# Mutating a nanobody against Alba

The target is the DNA/RNA-binding protein Alba from a Thermoprotei archaeon.

Target sequence: MESGNTVYIGKKPIIKYILACITLFHEGLNKITIKARGRSIERAINVVESLRKYYMSDIKVHDVRLGSEIVRSINGEPRRVSTITIYLIRNST

Starting nanobody, numbered sequentially: QVQLVESGGGLVQAGGSLRLSCAASGSISRFLITGWYRQAPGKERELVAAIVSGRIPLYADSVKGRFTISRDNAKNTVYLQMNSLKPEDTAVYYCNFAERFNVDNEDPPGTYWGKGTPVTVSS

Predicted starting complex, target first:
């Protein structure tokens, strides 16, 4: 899912989230936000690390915020899931 | 209006190589993304490789190290060199040129697709 300057990491192949991030920066954004929850958190870390290491070395992790939220399971019961928010900035030279 | 013409597909034995070409009817410099998708029977279309901003190549994990994407702006052509082919690479390969990418909508205005070129890798 993608909304404005935020990319929500889900179950799609990681390359698509990397491509989305590259696109947002090349369209002129200097800051983007990566959000993930539950099992997608590891995938979000992989997206950010691959982006910075292999594709855009001028991108820096500005901040990382950890949290949780209440979601409803398939049977409707509330449960807490972990969340991560990663703020990326592109440094101009 | 841009037309994309694919070539280079066919039948190859496992371990072999193929080179796909995608020639555009006009300048490709305006496209942020030029690349290749593939679709095997019964599967969703998947991104294989792309060049972003004319210079940044990226690859699906399944093809990294085996496939190489390149671009010739003078010929308005994008290539996919496929080495060490495996039966799981069997699919119809589509070239894709796009002015932008959105993970939720891969067919926005300014997006063009080739008709597809089949690739079959036999064991």
């Amino acid at each position: 899912m993608e909304s404005g300057n935020t990319v929500y990491i889900g179950k799609k192949p990681i390359i698509k989230y990397i491509l989305a991030c590259i696109t947002l920066f090349h369209e002129g954004l200097n800051k983007i936000t990566i959000k993930a929850r539950g099992r997608s958190i590891e995938r979000a870390i992989n997206v950010v690390e691959s982006l910075r290491k292999y594709y855009m070395s001028d991108i820096k992790v500005h901040d990382v915020r950890l949290g949780s939220e209440i979601v409803r399971s398939i049977n409707g019961e509330p449960r807490r899931v972990s969340t991560i928010t990663i703020y990326l900035i592109r440094n101009s030279t | 209006q841009v037309q994309l013409v694919e070539s280079g597909g066919g039948l190859v034995q496992a371990g072999g190589s193929l080179r796909l070409s995608c020639a555009a009817s006009g300048s490709i410099s305006r496209f942020l993304i030029t690349g290749w998708y593939r679709q095997a029977p019964g599967k969703e279309r998947e991104l294989v490789a792309a060049i972003v901003s004319g210079r940044i190549p990226l690859y699906a994990d399944s093809v990294k190290g085996r496939f190489t994407i390149s671009r010739d702006n003078a010929k308005n052509t994008v290539y996919l060199q496929m080495n060490s082919l495996k039966p799981e690479d069997t699919a119809v390969y589509y070239c894709n040129f796009a002015e932008r990418f959105n993970v939720d909508n891969e067919d926005p205005p300014g997006t063009y697709w080739g008709k597809g070129t089949p690739v079959t890798v036999s064991s």

All structures and outcomes here are computed predictions, with no binding measured.

## Mutations to Asp101, Ser104 and Trp106

Aspartate in place of Phe101, serine in place of Asp104 and tryptophan in place of Glu106, all in the binder's CDR3, are predicted to destabilize the complex severely. No reliable pose emerges, plausibly because they remove both a ring lying against target Lys16, Leu19 and Ala20 and salt bridges to target Lys12 and Lys16. We keep the starting design.

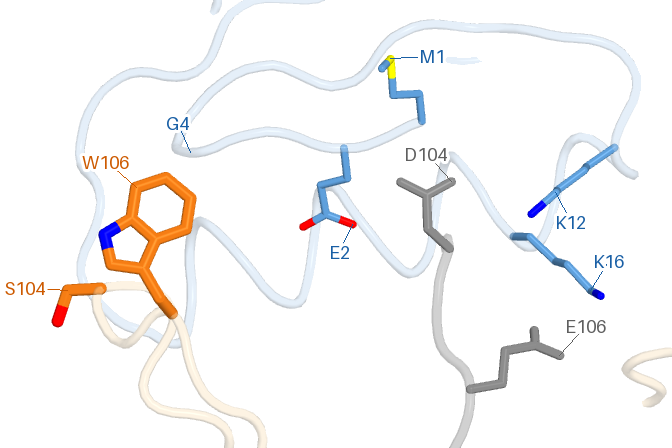
Mutations to Trp106 and Ser104 overlaid on the earlier pose, with old side chains gray, new ones orange, and target Met1, Lys12 and Lys16 blue. Only one of the repeated predictions is pictured each time, with dashes for its possible hydrogen bonds; some don't hold up in repeat predictions, and the text doesn't count them.

## Mutations to His102 and Leu103

With histidine in place of Asn102 and leucine in place of Val103, predicted affinity roughly matches the best design so far. Leucine packs more widely, adding target Glu2 and Lys12, but binder positions 103 and 104 lose their backbone-mediated hydrogen bonds. These effects may cancel, and the pair is set aside.

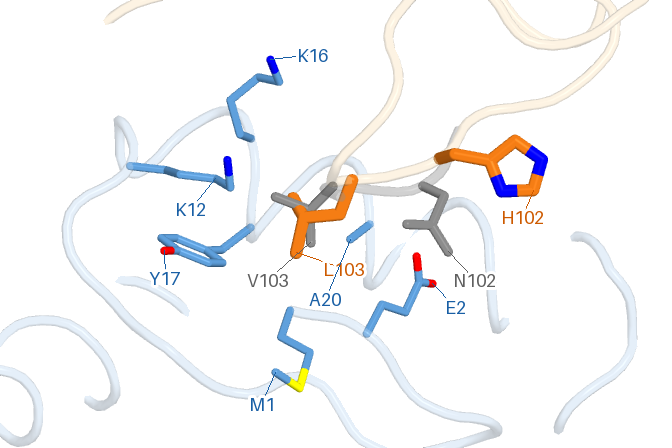
Mutations to Leu103 and His102 near target Glu2, Lys12 and Tyr17.

## Mutations to Leu56 and His104

Grafting on leucine in place of Ile56 and histidine in place of Asp104 leaves the modelled grip essentially unchanged. Leucine only grazes target Tyr55, while histidine holds target Met1 but gives up the bonds to Glu2 and Lys12. That Lys12 salt bridge looks dispensable. Neither mutation is kept.

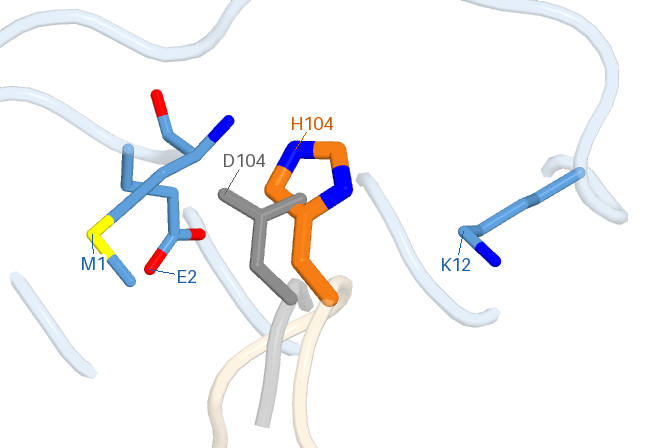
Mutation to His104 near target Met1, Glu2 and Lys12.

## Mutations to Ser102 and Leu103

Against the best design so far, serine in place of Asn102 with leucine in place of Val103 computes as equivalent and is not adopted. Leucine reaches target Ala20, but serine scarcely meets target Glu2, and binder Asp104 releases target Met1.

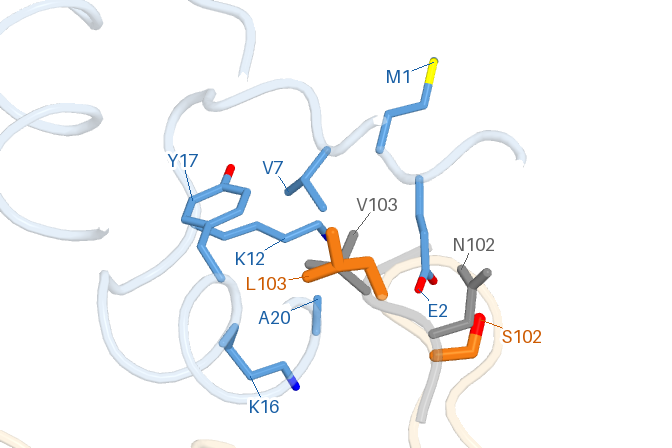
Mutations to Leu103 and Ser102 near target Met1, Glu2 and Ala20.

## Mutations to Gln52 and Gly101

Introduced together, glutamine in place of Val52 and glycine in place of Phe101 greatly impair predicted binding. Both original side chains cover target Leu19. Making one polar and deleting the other probably uncovers this hydrophobic patch, though the mutant cannot be placed reliably.

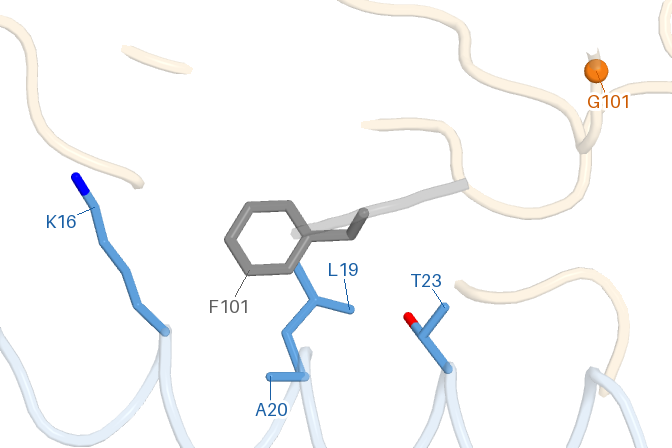
Mutation to Gly101 on the earlier pose, near target Lys16, Leu19 and Ala20.

## Mutations to Ile32 and Leu101

Once it has isoleucine in place of Leu32 and leucine in place of Phe101, the nanobody is expected to bind far more weakly. Its pose is uncertain although both positions stay hydrophobic. Shape may matter, either branching beside target Thr23 or a flat ring over Leu19 and Ala20.

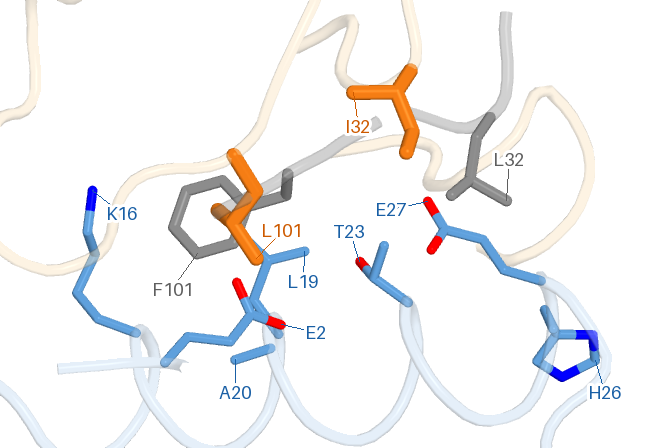
Mutations to Leu101 and Ile32 near target Leu19, Ala20 and Thr23.

## Mutations to Tyr32 and Ile52

Tyrosine in place of Leu32 and isoleucine in place of Val52 leave the modelled complex about as stable. Tyrosine hydrogen-bonds to target Thr23 and leans on His26. Perhaps offsetting this, binder position 52 loses target Ile22, and binder Ile33 loses target Leu19. The starting design stays.

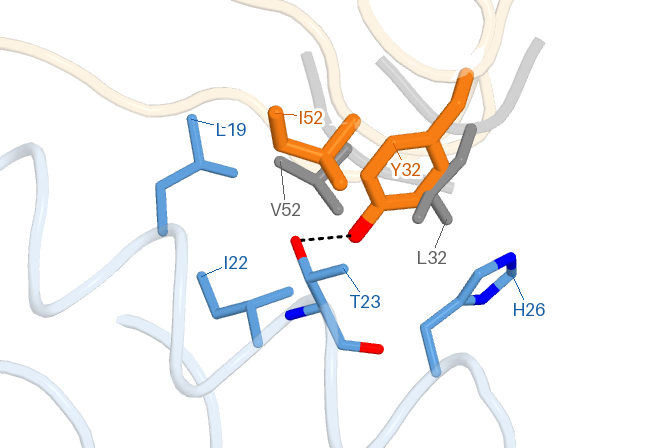
Mutations to Tyr32 and Ile52 near target Leu19, Thr23 and His26.

## Mutations to Asp57, Phe100 and Leu103

With aspartate in place of Pro57, phenylalanine in place of Arg100 and leucine in place of Val103, predicted affinity falls steeply. There is no dependable pose. Since this leucine is tolerated in earlier mutants, I suspect the lost salt bridge from binder Arg100 to target Glu27, or a CDR2 loosened without its proline.

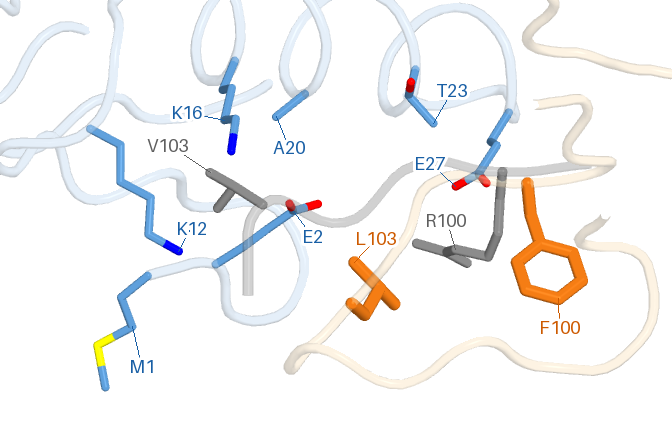
Mutations to Leu103 and Phe100 on the earlier pose, near target Lys16 and Glu27.

## Mutations to Asn56 and Tyr101

Grafting on asparagine in place of Ile56 and tyrosine in place of Phe101 greatly improves the predicted grip. Asparagine stays against target Tyr55 and hydrogen-bonds to the Tyr54 backbone, which an isoleucine side chain cannot do. Tyrosine preserves the ring's contacts and adds target Thr23.

Binder Ile33, Val52 and Arg55 also gain packing, while Asp104 loses its salt bridge. Neither mutation can be credited alone, and both carry forward into the best design so far.

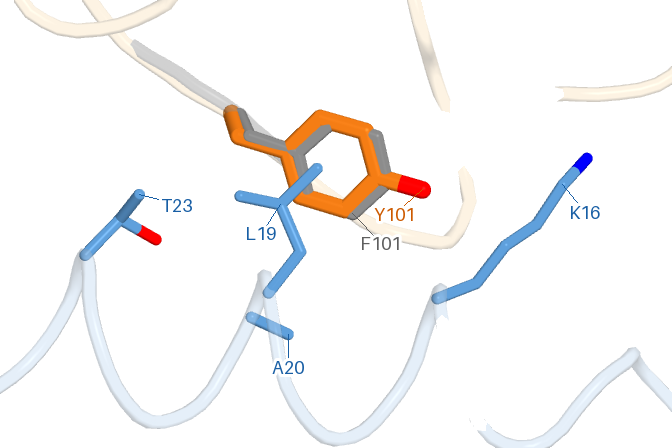
Mutation to Tyr101 near target Leu19, Ala20 and Thr23.

## Mutations to His102, Leu103 and Leu108

Against that design, histidine in place of Asn102, leucine in place of Val103 and leucine in place of Pro108 compute as better, and all are kept. Histidine adds a hydrogen bond to the target Glu2 backbone, and binder Leu103 extends its packing to target Glu2 and Ala20. That pair was neutral earlier, so the difference may lie in the new background or in binder Leu108, which makes no persistent target contact.

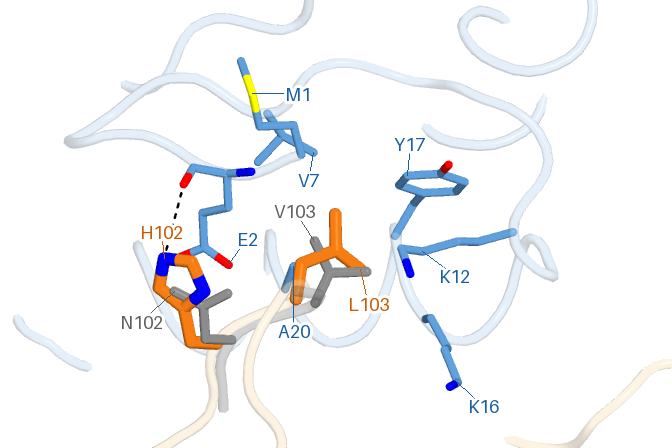
Mutations to Leu103 and His102 near target Glu2, Tyr17 and Ala20.

## Mutations to Asp58 and Tyr106

In this binder, aspartate in place of Leu58 and tyrosine in place of Glu106 badly impair predicted binding. The pose becomes unreliable. The leucine nestles among target Ile15, Ile18, Leu19, Ile22 and Tyr55, where burying a charge should be costly, and tyrosine cannot keep the salt bridge to target Lys16.

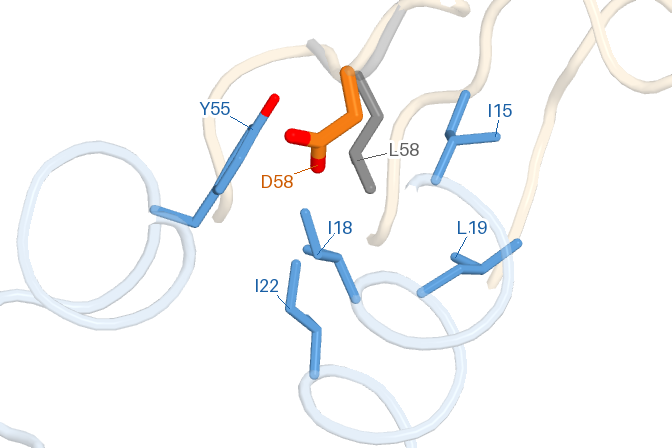
Mutation to Asp58 on the earlier pose, near target Ile15, Leu19 and Tyr55.

## Mutations to Ile99, Pro102 and Glu103

Given isoleucine in place of Glu99, proline in place of His102 and glutamate in place of Leu103, the nanobody becomes a much weaker predicted binder. With no settled pose, I can only infer that proline distorts CDR3 beside target Glu2, or that glutamate suits leucine's packing site poorly. Binder Glu99 has no lasting target contact to lose.

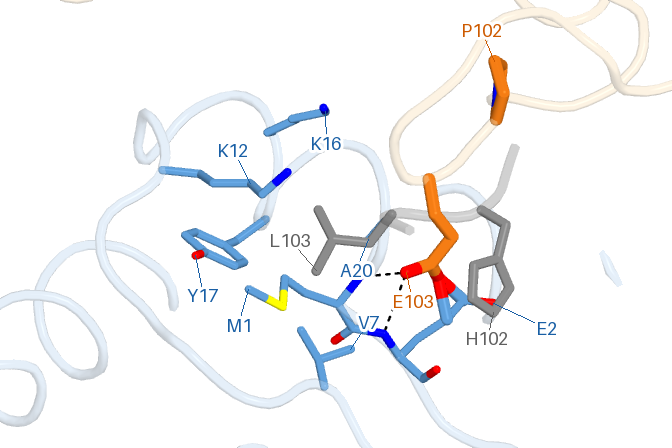
Mutations to Glu103 and Pro102 near target Glu2, Lys16 and Tyr17.

## Mutations to Glu32 and Phe101

Glutamate in place of Leu32 and phenylalanine in place of Tyr101 stabilize the predicted complex, and both carry forward. Glutamate trades packing against target Thr23 and His26 for a hydrogen bond to that histidine, a natural partner for a carboxylate. Phenylalanine covers the same target residues as tyrosine, so the hydroxyl seems unnecessary. Binder Pro57 also gains a backbone hydrogen bond to target Tyr55.

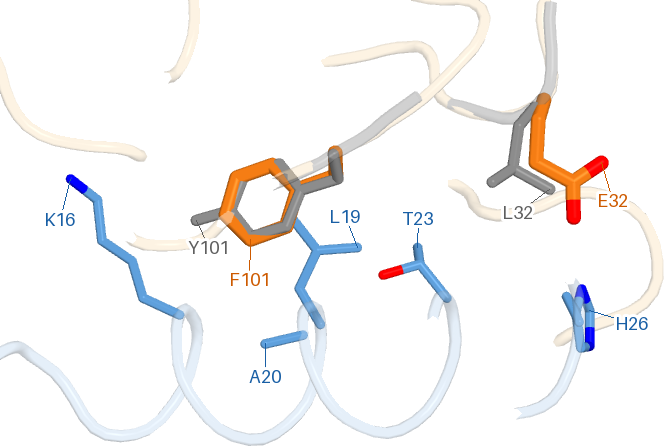
Mutations to Phe101 and Glu32 near target Leu19, Thr23 and His26.

## Mutations to Thr33, Tyr103 and Tyr104

With threonine in place of Ile33 and tyrosine in place of both Leu103 and Asp104, expected affinity drops sharply. No convincing pose remains. Threonine offers less hydrophobic surface to target Leu19 and Thr23, and two large rings may crowd the target's N-terminus.

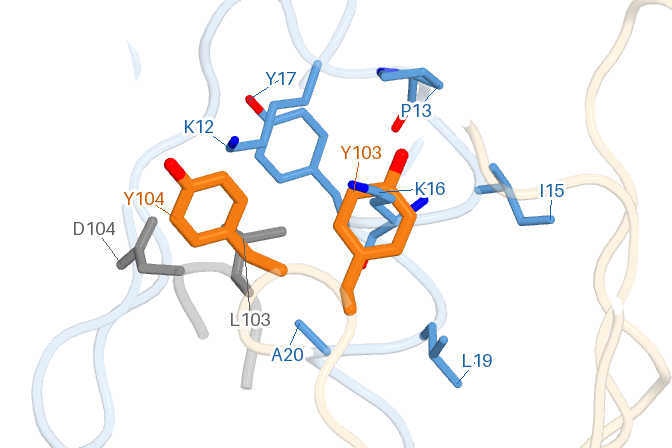
Mutations to Tyr103 and Tyr104 on the earlier pose, near target Lys12, Lys16 and Tyr17.

## Mutations to Ile53 and Thr55

Grafting on isoleucine in place of Ser53 and threonine in place of Arg55 hardly alters the computed grip, and neither is kept. Position 53 still just brushes target His26. Threonine forfeits arginine's hydrogen bonds to target His26 and Tyr55, but removing a positive charge near target Arg90 may compensate.

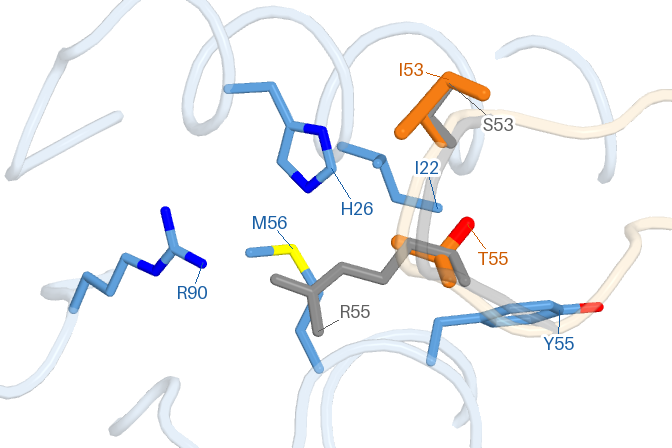
Mutations to Thr55 and Ile53 near target His26, Tyr55 and Arg90.

## Mutations to Gly53, Thr57 and Phe58

Glycine in place of Ser53, threonine in place of Pro57 and phenylalanine in place of Leu58 compute as far worse than the best design so far. The pose is unresolved. Phenylalanine may overfill the site between target Ile15, Ile22 and Tyr55, while the other mutations could make CDR2 too flexible.

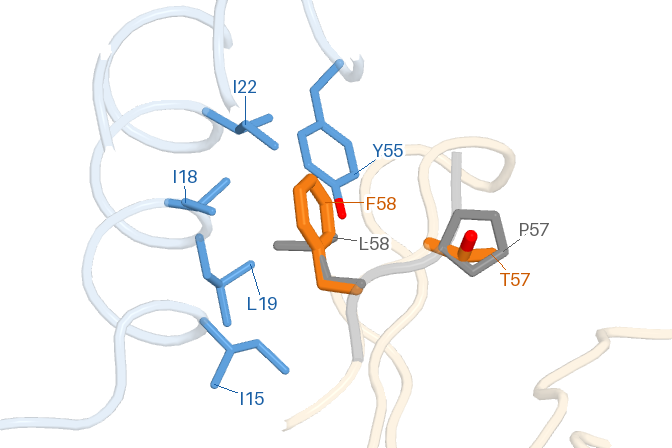
Mutations to Phe58 and Thr57 on the earlier pose, near target Ile15, Ile22 and Tyr55.

## Mutations to Asn53 and Glu107

Introducing asparagine in place of Ser53 and glutamate in place of Asp107 severely impairs predicted binding and leaves no trustworthy pose. The contacts do not explain this, since the serine only skims target His26 and the aspartate has no regular target partner.

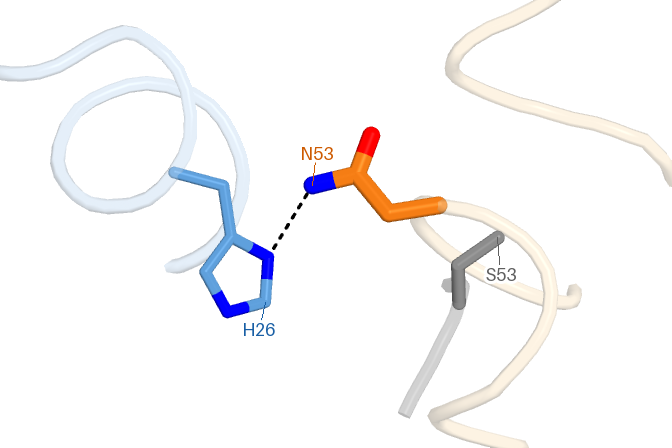
Mutation to Asn53 near target His26.

## Mutations to Asn55, Asp103 and Tyr106

Once it carries asparagine in place of Arg55, aspartate in place of Leu103 and tyrosine in place of Glu106, the binder is predicted to be far weaker. Its placement is uncertain, but target Lys16 would lose both a hydrophobic neighbour and its existing salt bridge, and arginine's contacts around target His26 may go too.

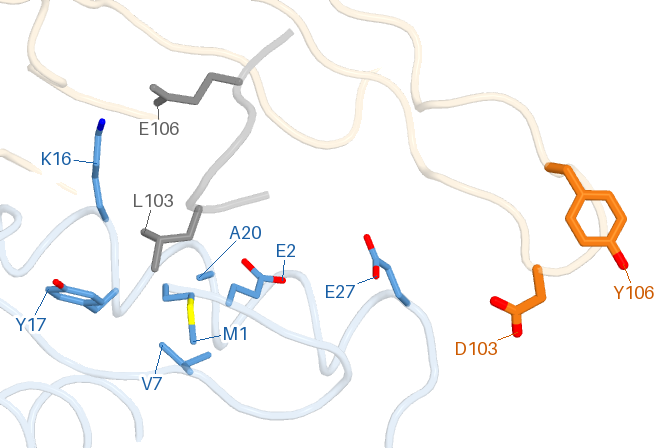
Mutations to Asp103 and Tyr106 near target Lys16 and Tyr17.

## Mutations to Ile56, Pro102 and Phe103

Isoleucine in place of Asn56, proline in place of His102 and phenylalanine in place of Leu103 strongly destabilize the modelled complex. No clear pose survives. The hydrogen bonds to the target Tyr54 and Glu2 backbones would be lost at 56 and 102, and phenylalanine may be too bulky beside target Tyr17.

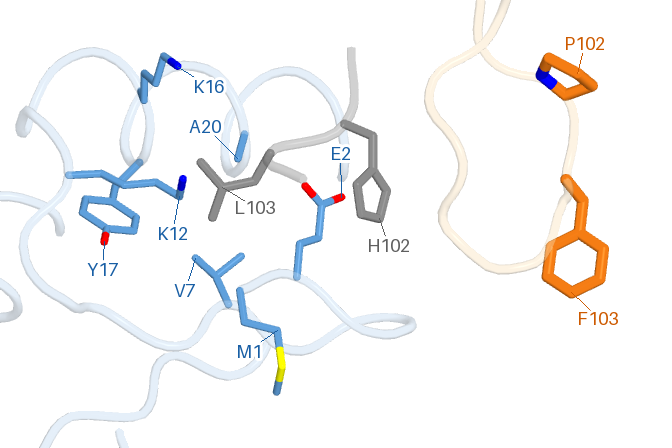
Mutations to Phe103 and Pro102 near target Glu2, Lys16 and Tyr17.

## The design with Glu32, Asn56, His102, Leu103 and Leu108

The best design overall carries these five mutations, with Phe101 restored, and is predicted to bind far better than the start.

Final sequence: QVQLVESGGGLVQAGGSLRLSCAASGSISRFEITGWYRQAPGKERELVAAIVSGRNPLYADSVKGRFTISRDNAKNTVYLQMNSLKPEDTAVYYCNFAERFHLDNEDLPGTYWGKGTPVTVSS

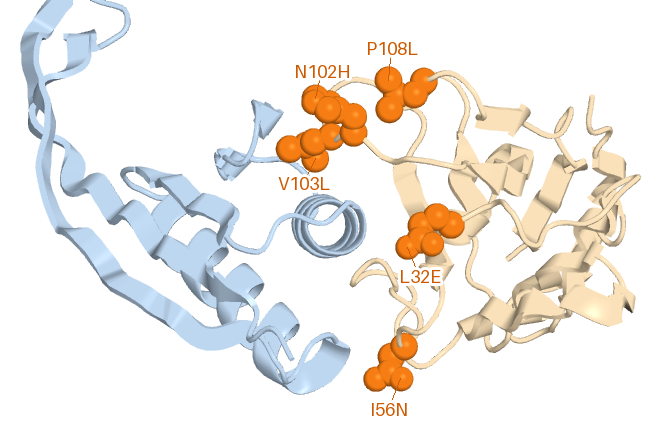
The final complex, with the target pale blue, the binder pale orange and side chains differing from the start as orange spheres.

The predictions favor hydrophobic cover for the target helix from Ile15 to Thr23, supplied by binder Ile33, Leu47, Val52, Leu58 and an aromatic ring at 101, either phenylalanine or tyrosine. A medium aliphatic residue at binder position 103 extends that cover toward the target's N-terminus.

Around this core, they favor polar partners: binder Glu32 for target His26, binder Asn56 and His102 for the target backbone at Tyr54 and Glu2, and binder Arg100 and Glu106 for target Glu27 and Lys16.

In the binder, they disfavor losing the ring at 101, charged or aromatic residues at 58 or 103, proline at 102, and replacing Pro57, Arg100 or Glu106. Each of those warnings comes from mutants with several changes, so individual blame remains an inference.